Biochemist: The target is a GIY-YIG domain-containing protein: MHCSFEIIFMYTLYILRCKDNSLYTGIAKDLEKRLEMHRAGTGSKYVRAKSPFAVVYTETCKDRSSASKRESAVKKLSKIEKETLIK

The starting design is a 93-residue minibinder: PSALERKVARLVDRLEKAKSSVEADKILDRIYDVMEKMPQRSKRDIRKFLRVARRIQRILLRMDARAPRPDRILKRMIRANQKYIDRLEAALQ

Co-folded model of the target and the binder:
Amino acid sequence: MHCSFEIIFMYTLYILRCKDNSLYTGIAKDLEKRLEMHRAGTGSKYVRAKSPFAVVYTETCKDRSSASKRESAVKKLSKIEKETLIK
Amino acid sequence: PSALERKVARLVDRLEKAKSSVEADKILDRIYDVMEKMPQRSKRDIRKFLRVARRIQRILLRMDARAPRPDRILKRMIRANQKYIDRLEAALQ
Repeated sequence: MHCSFEIIFMYTLYILRCKDNSLYTGIAKDLEKRLEMHRAGTGSKYVRAKSPFAVVYTETCKDRSSASKRESAVKKLSKIEKETLIK
Repeated sequence: PSALERKVARLVDRLEKAKSSVEADKILDRIYDVMEKMPQRSKRDIRKFLRVARRIQRILLRMDARAPRPDRILKRMIRANQKYIDRLEAALQ
């Protein structure tokens, strides 16, 4: 069995539910670190303005390219479509 | 050693000399970014990554042990690096 970069450097696509019930989509190599940044207000302006938040969805991606493509695709979904994904 | 391997070695040396957990965190991010570009095609490649990750862990644990008070950044770095070690060890099974 050959090792791949998927095993070592996986990316996580995540969705946050913010205080106003809006959804924020992102990717991270280290989700714990990224969530620390969001809680500290140094992540994104959107999340900072709408804190607190909860993580409502995570999905593992093989690599940076797949994660970026998946993030773009998820960001294009309507809120209803994202709610369906979360279930 | 390849150019990327030499860059990793220099960055690990800098990590060992870091003056704060914030500096160490930035250096570790750079180490991982460089390692992501390196070959991962064989068990030999994985053993190289494991050797580096274990050295990083020794450095971080020493820093944590010598910290004047508990440091959340160091503890997160140790947890994150342990996950990489676990994945690398699993890949060698």

How does it sit on the target?

Structural biologist: All structures and binding effects here are computed from modelled interfaces, not measured. The binder's M35, Q40, F49, Y84 and L88 gather around the target's hydrophobic I8 and F9. On helix 2, binder E36 touches target F9, hydrogen-bonds to Y11 and forms a salt bridge with K29. Binder D33 also pairs with target K29, and binder D25 and D29 with target K33. On helix 4, binder R76 and R79 pair with target E36 and E32, respectively.

Biochemist: Might the I46L, L88V mutant be expected to bind more poorly?

Structural biologist: No, it is predicted to bind better and becomes the incumbent, the design that changes are built on. On helix 3, I46 only grazes target I8, whereas leucine rests against target F5. On helix 4, V88 keeps the contact with target I8. The added hydrophobic contact may explain the gain, but neither change is isolated.

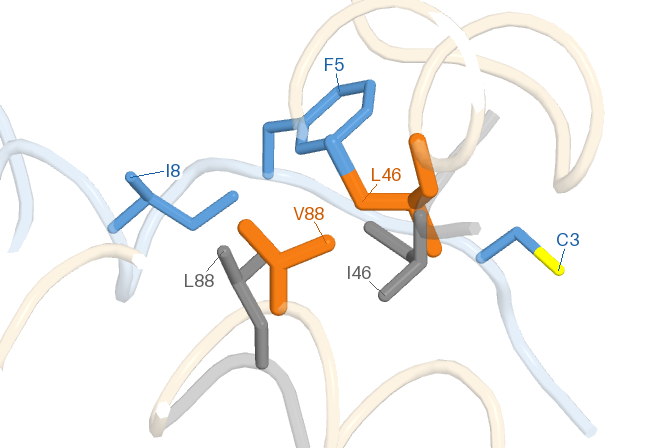
I46L and L88V near target C3, F5 and I8, with old side chains gray, new ones orange and target residues blue. The close-ups each come from a single predicted structure, whose polar contacts are dashed; the text counts only contacts that most of the models share.

Biochemist: What is the net effect of adding R41M and A53F?

Structural biologist: A predicted gain, so both are kept. Loop residue 41 skims target F5 either way. On helix 3, A53 has no lasting contact, while phenylalanine reaches target I8 and F9, although binder F49 loses I8. Better coverage of that hydrophobic patch is plausible, but the credit belongs to the pair.

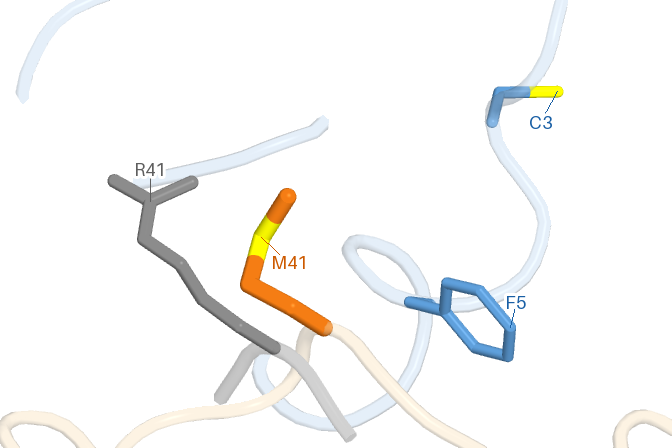
R41M beside target C3 and F5.

Biochemist: What happens to affinity when E36S and M41K enter the binder?

Structural biologist: Predicted affinity falls, and the incumbent stays. Serine still touches target F9 but gives up the hydrogen bond to Y11 and the salt bridge to K29. Binder D33 loses target K29 too. Residue 41 remains marginal, so I suspect the serine.

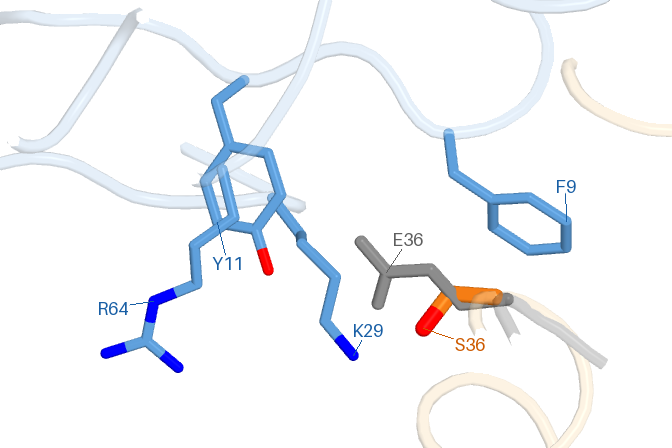
E36S with target F9, Y11, K29 and R64.

Biochemist: Predict the consequence of E36S alone for target engagement.

Structural biologist: Weaker engagement is predicted, so it is dropped. The same links to target Y11 and K29 disappear with binder M41 untouched. Serine is apparently too short, and lacks the charge, to replace this glutamate.

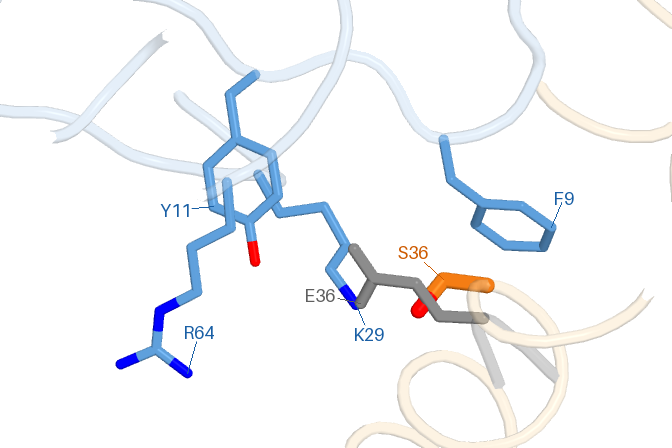
E36S alone, among target F9, Y11, K29 and R64.

Biochemist: Is the A91L mutant a stronger binder than the incumbent, or a weaker one?

Structural biologist: Neither; its modelled binding is about equivalent, and it is not kept. Leucine reaches target E6 from the end of helix 4, where alanine has no stable contact. Binder M41 and F49 gain target F5 and I8, but binder L46 loses F5, and binder R87 moves its backbone hydrogen bond from target I8 to I7. These shifts may cancel.

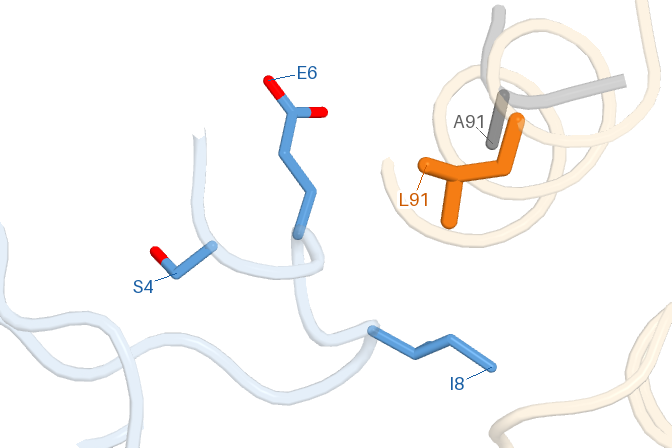
A91L near target S4, E6 and I8.

Biochemist: In which direction does R72N together with A91L shift affinity?

Structural biologist: In neither, by prediction, so the incumbent stands. On helix 4, residue 72 loses only a faint touch on target E36. L91 now just brushes target I8, which binder F49 also picks up. Both changes seem peripheral.

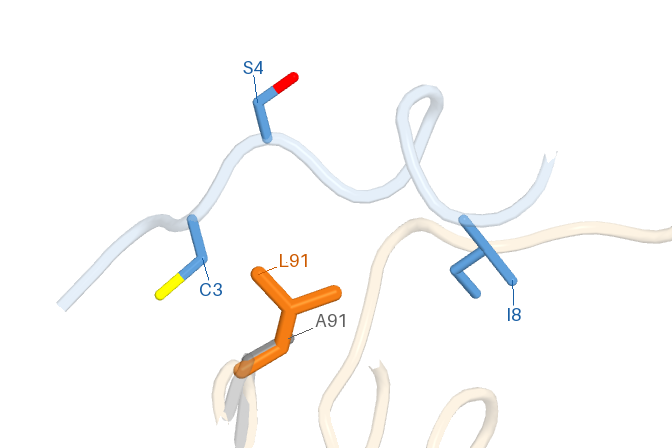
A91L near target C3, S4 and I8.

Biochemist: Should we expect poorer binding from L46V with R87T?

Structural biologist: No, similar binding is expected, and neither is adopted. Valine holds target F5 but lets go of I8. Threonine trades the arginine's contacts with target I8 and M10, including the backbone hydrogen bond, for packing against I7. That hydrogen bond looks dispensable here.

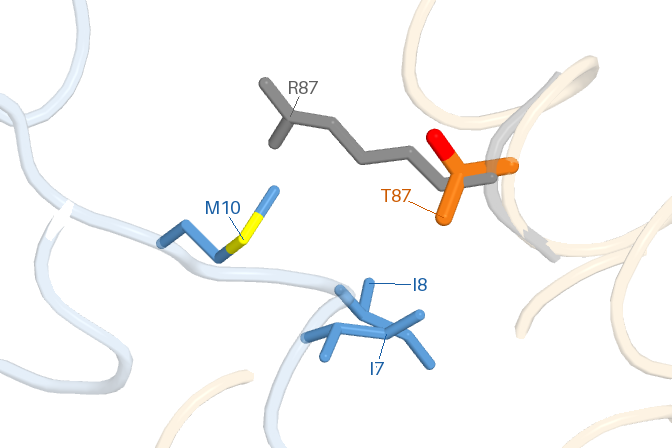
R87T with target I7, I8 and M10.

Biochemist: What is the net effect of E36K in the binder?

Structural biologist: A large predicted loss, so the glutamate stays. The mutant cannot be placed reliably on the target, leaving its contacts unknown. My inference is that lysine disrupts the link to target Y11 and turns attraction to target K29 into repulsion, which would explain a heavier cost than serine's.

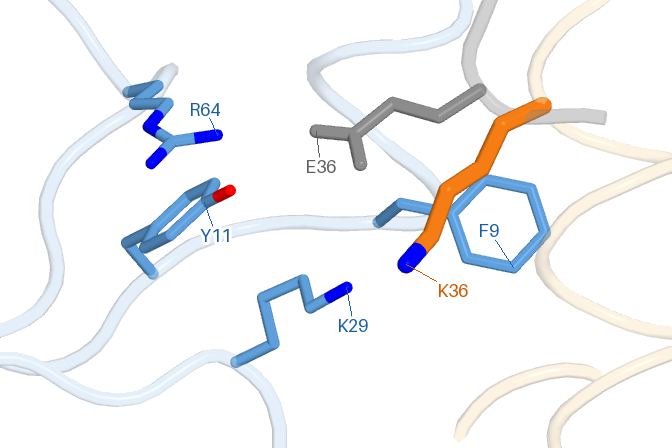
E36K with target F9, Y11, K29 and R64.

Biochemist: What happens to affinity with Q40I and R87Q?

Structural biologist: Computed affinity holds steady, and the incumbent remains. Loop residue 40 moves from target F9 to I8. Q87 still touches target I8, but loses M10 and hydrogen-bonds to the backbone of I7 instead. Binder L46 and A91 gain target E6. The contacts rearrange without evident benefit.

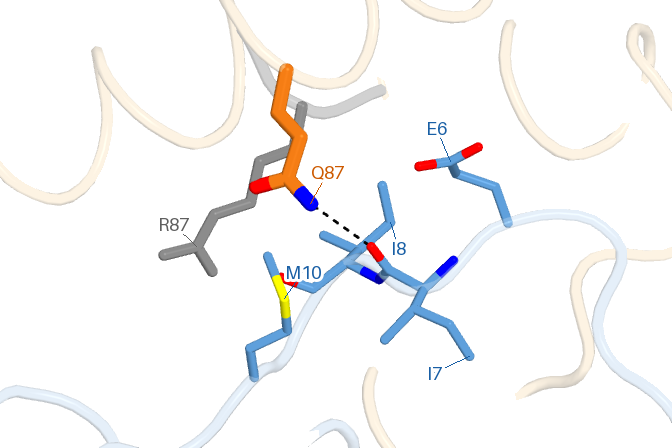
R87Q with target E6, I7, I8 and M10.

Biochemist: What would Q40I with R79E do to engagement?

Structural biologist: Weaken it, the prediction says, so both are set aside. I40 lies against target F5 in place of F9. E79 loses the arginine's salt bridge to target E32, and binder R76 also slips off that residue. Since Q40I is tolerated alongside R87Q, placing an acid opposite an acid is the likelier cause.

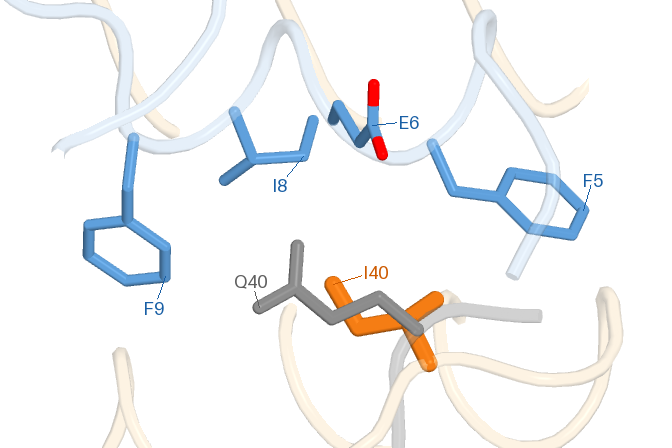
Q40I near target F5, E6, I8 and F9.

Biochemist: Which describes the D29Y, L46F mutant, stronger or weaker?

Structural biologist: Neither; it is predicted to bind about equally and is not carried forward. Tyrosine exchanges the salt bridge to target K33 for packing against D30 and K33 and a hydrogen bond to D30. F46 swaps target F5 for E6 while keeping I8, which binder F49 also gains. The new contacts may offset the lost charge pair.

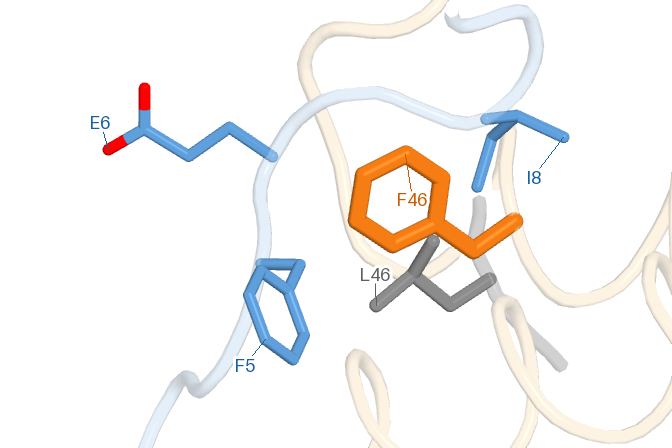
L46F beside target F5, E6 and I8.

Biochemist: Which way do D29Q and Q40L move affinity?

Structural biologist: Sharply downward in the prediction, so the incumbent holds. Beforehand, D29 pairs with target K33 and Q40 rests on target F9; afterward, no trustworthy binding arrangement emerges. Both positions accept other replacements in earlier mutants, and the contacts do not explain so large a drop.

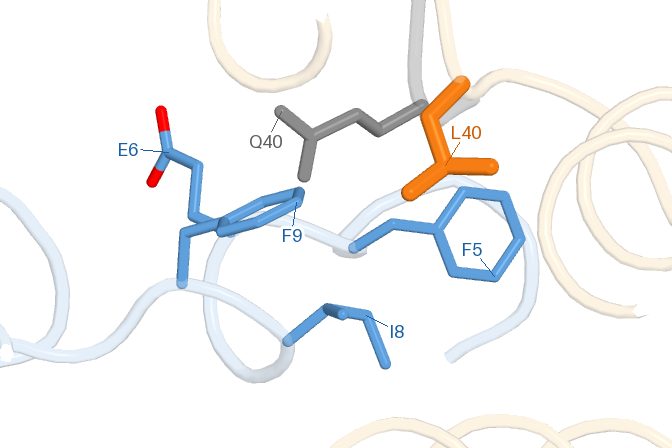
Q40L with target F5, E6, I8 and F9.

Biochemist: Might the Y84N mutant bind more poorly?

Structural biologist: Yes, poorer binding is expected, and tyrosine stays. Its ring extends from helix 4 onto target I8 and F9, which the small, polar asparagine hardly reaches. This patch seems to need a broad nonpolar surface against it.

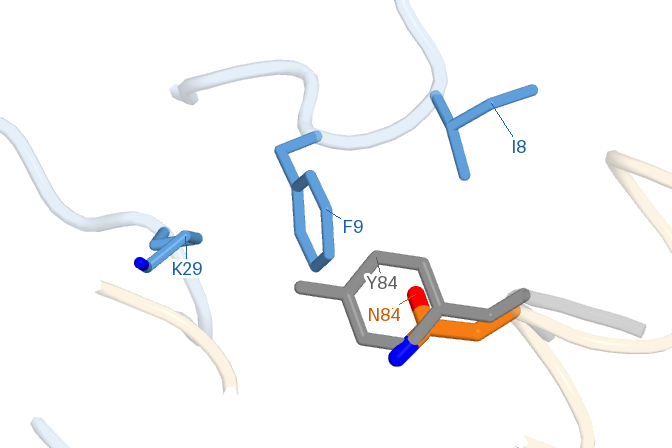
Y84N with target I8, F9 and K29.

Biochemist: What is the net effect of giving the incumbent R76A?

Structural biologist: A large predicted gain, making this the new incumbent. The arginine forms a salt bridge with target E36, but also lies close to the positive target K33. Alanine touches both without bringing a charge. Binder V22 gains packing with target T42, and binder D25 with target K33 and M37. Removing repulsion and bulk may let the helices settle better, outweighing the lost salt bridge.

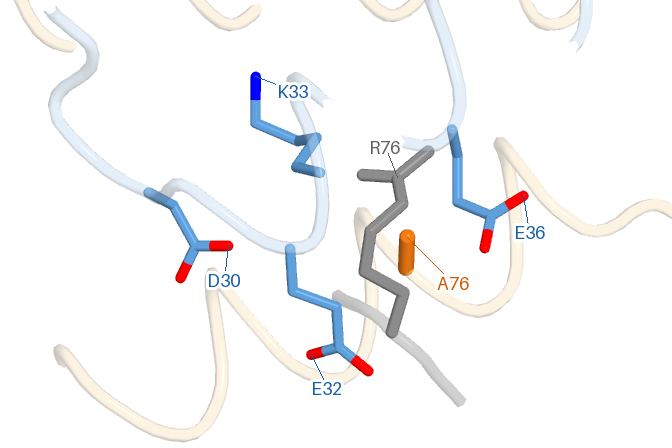
R76A facing target D30, E32, K33 and E36.

Biochemist: What happens to affinity when D33N and A76L are introduced?

Structural biologist: Predicted affinity falls steeply, and neither is kept. Asparagine replaces the salt bridges to target K29 and R64 with a hydrogen bond to K29. Leucine adds contact with target E32, but binder V22 and D25 lose target T42 and M37. Lost charge, restored bulk or both could be responsible.

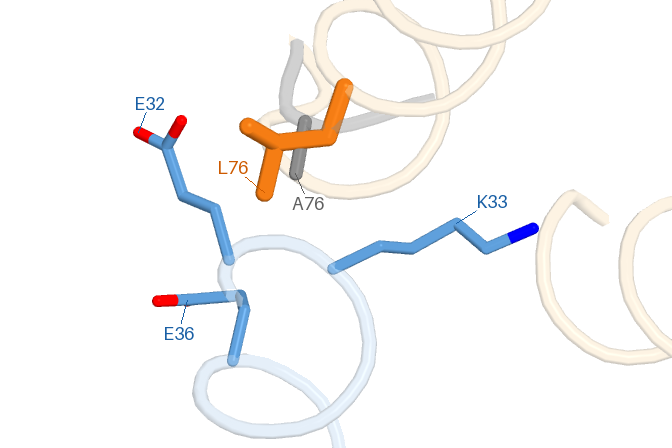
A76L facing target E32, K33 and E36.

Biochemist: Predict the consequence of the binder changes E36A and L46D.

Structural biologist: Weaker engagement is expected, so the incumbent stays. Alanine retains target F9 but loses Y11 and K29, much as serine does. Residue 46 shifts from target C3 to F5, setting a charge against a nonpolar ring. Binder D29 switches from target K33 to K29, and binder I73 loses target E36. Removing the glutamate could suffice, so the cost of L46D is uncertain.

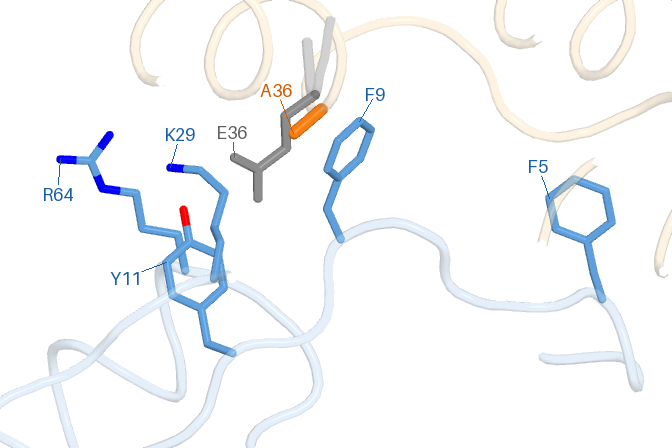
E36A with target F5, F9, Y11, K29 and R64.

Biochemist: Is the Y32D, D33E mutant stronger or weaker than the incumbent?

Structural biologist: Weaker, as modelled, and it is discarded. On helix 2, D32 keeps the tyrosine's contacts with target F9 and K29 and adds a salt bridge to K29. However, E33 loses the aspartate's bridges to target K29 and R64, and binder I73 leaves target E36. The placement of acids may matter more than total charge, though losing the aromatic ring could also hurt.

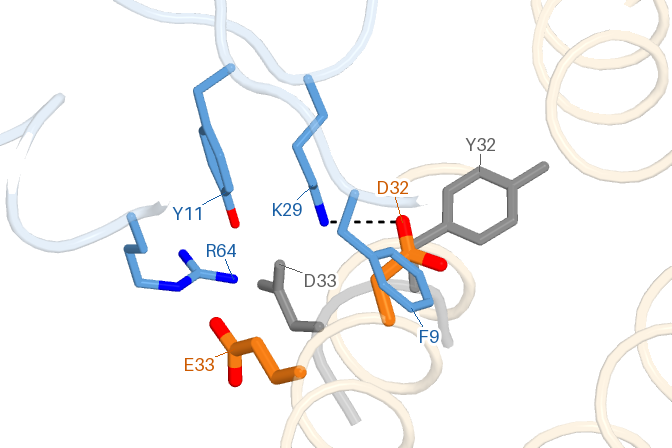
Y32D and D33E with target F9, Y11, K29 and R64.

Biochemist: In which direction do V22L and K83H shift affinity?

Structural biologist: Downward, by prediction, so neither is retained. On helix 2, leucine keeps target T42 and adds M37. On helix 4, histidine forfeits the lysine's salt bridges to target D30 and E32. Binder D25, Y32 and A80 also lose packing with target M37, K29 and K33, respectively. A shorter, mostly neutral histidine probably suits those acids poorly, but its effect is not isolated.

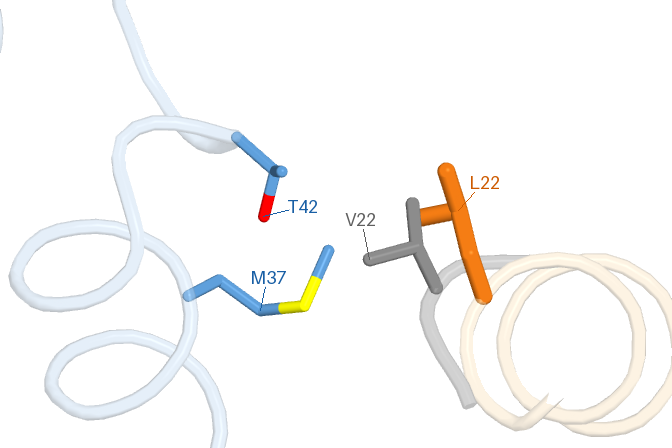
V22L beside target M37 and T42.

Biochemist: Which design comes out best overall?

Structural biologist: The one carrying R41M, I46L, A53F, R76A and L88V. It is predicted to bind far better than the start, with a confidently modelled interface.

Its sequence is: PSALERKVARLVDRLEKAKSSVEADKILDRIYDVMEKMPQMSKRDLRKFLRVFRRIQRILLRMDARAPRPDRILKAMIRANQKYIDRVEAALQ

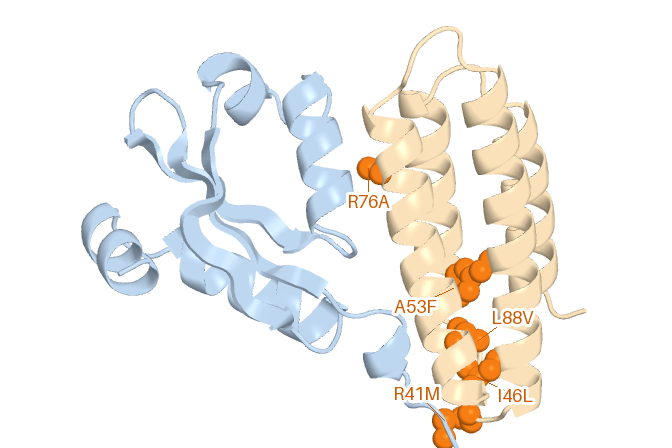
The final complex, with the target pale blue, the binder pale orange and side chains that differ from the start as orange spheres.

Biochemist: So what does this target want from a binder?

Structural biologist: The predictions favor hydrophobic cover over target I8 and F9, supplied by binder Y84 and F53 along with M35, F49 and V88. Of these, only the ring at 84 is supported by a single change.

They also favor well-placed complementary charges. Binder position 36 does best as glutamate, reaching target Y11 and K29. Paired changes suggest keeping aspartate at binder 33 for target K29 and R64, arginine at binder 79 for target E32, and lysine at binder 83 for target D30 and E32. At binder 76, close against target K33, small and uncharged alanine is preferred. Binder positions 46, 87 and 91 appear more forgiving.

The predictions argue against shortening binder E36 or reversing its charge, shrinking Y84 to a small polar residue, and placing arginine at 76. Less certainly, they discourage other bulk at 76 and removing the charges at 33, 79 or 83. An extra contact at the rim does not by itself improve predicted binding, and a salt bridge can be worth giving up when the same side chain sits beside a like charge.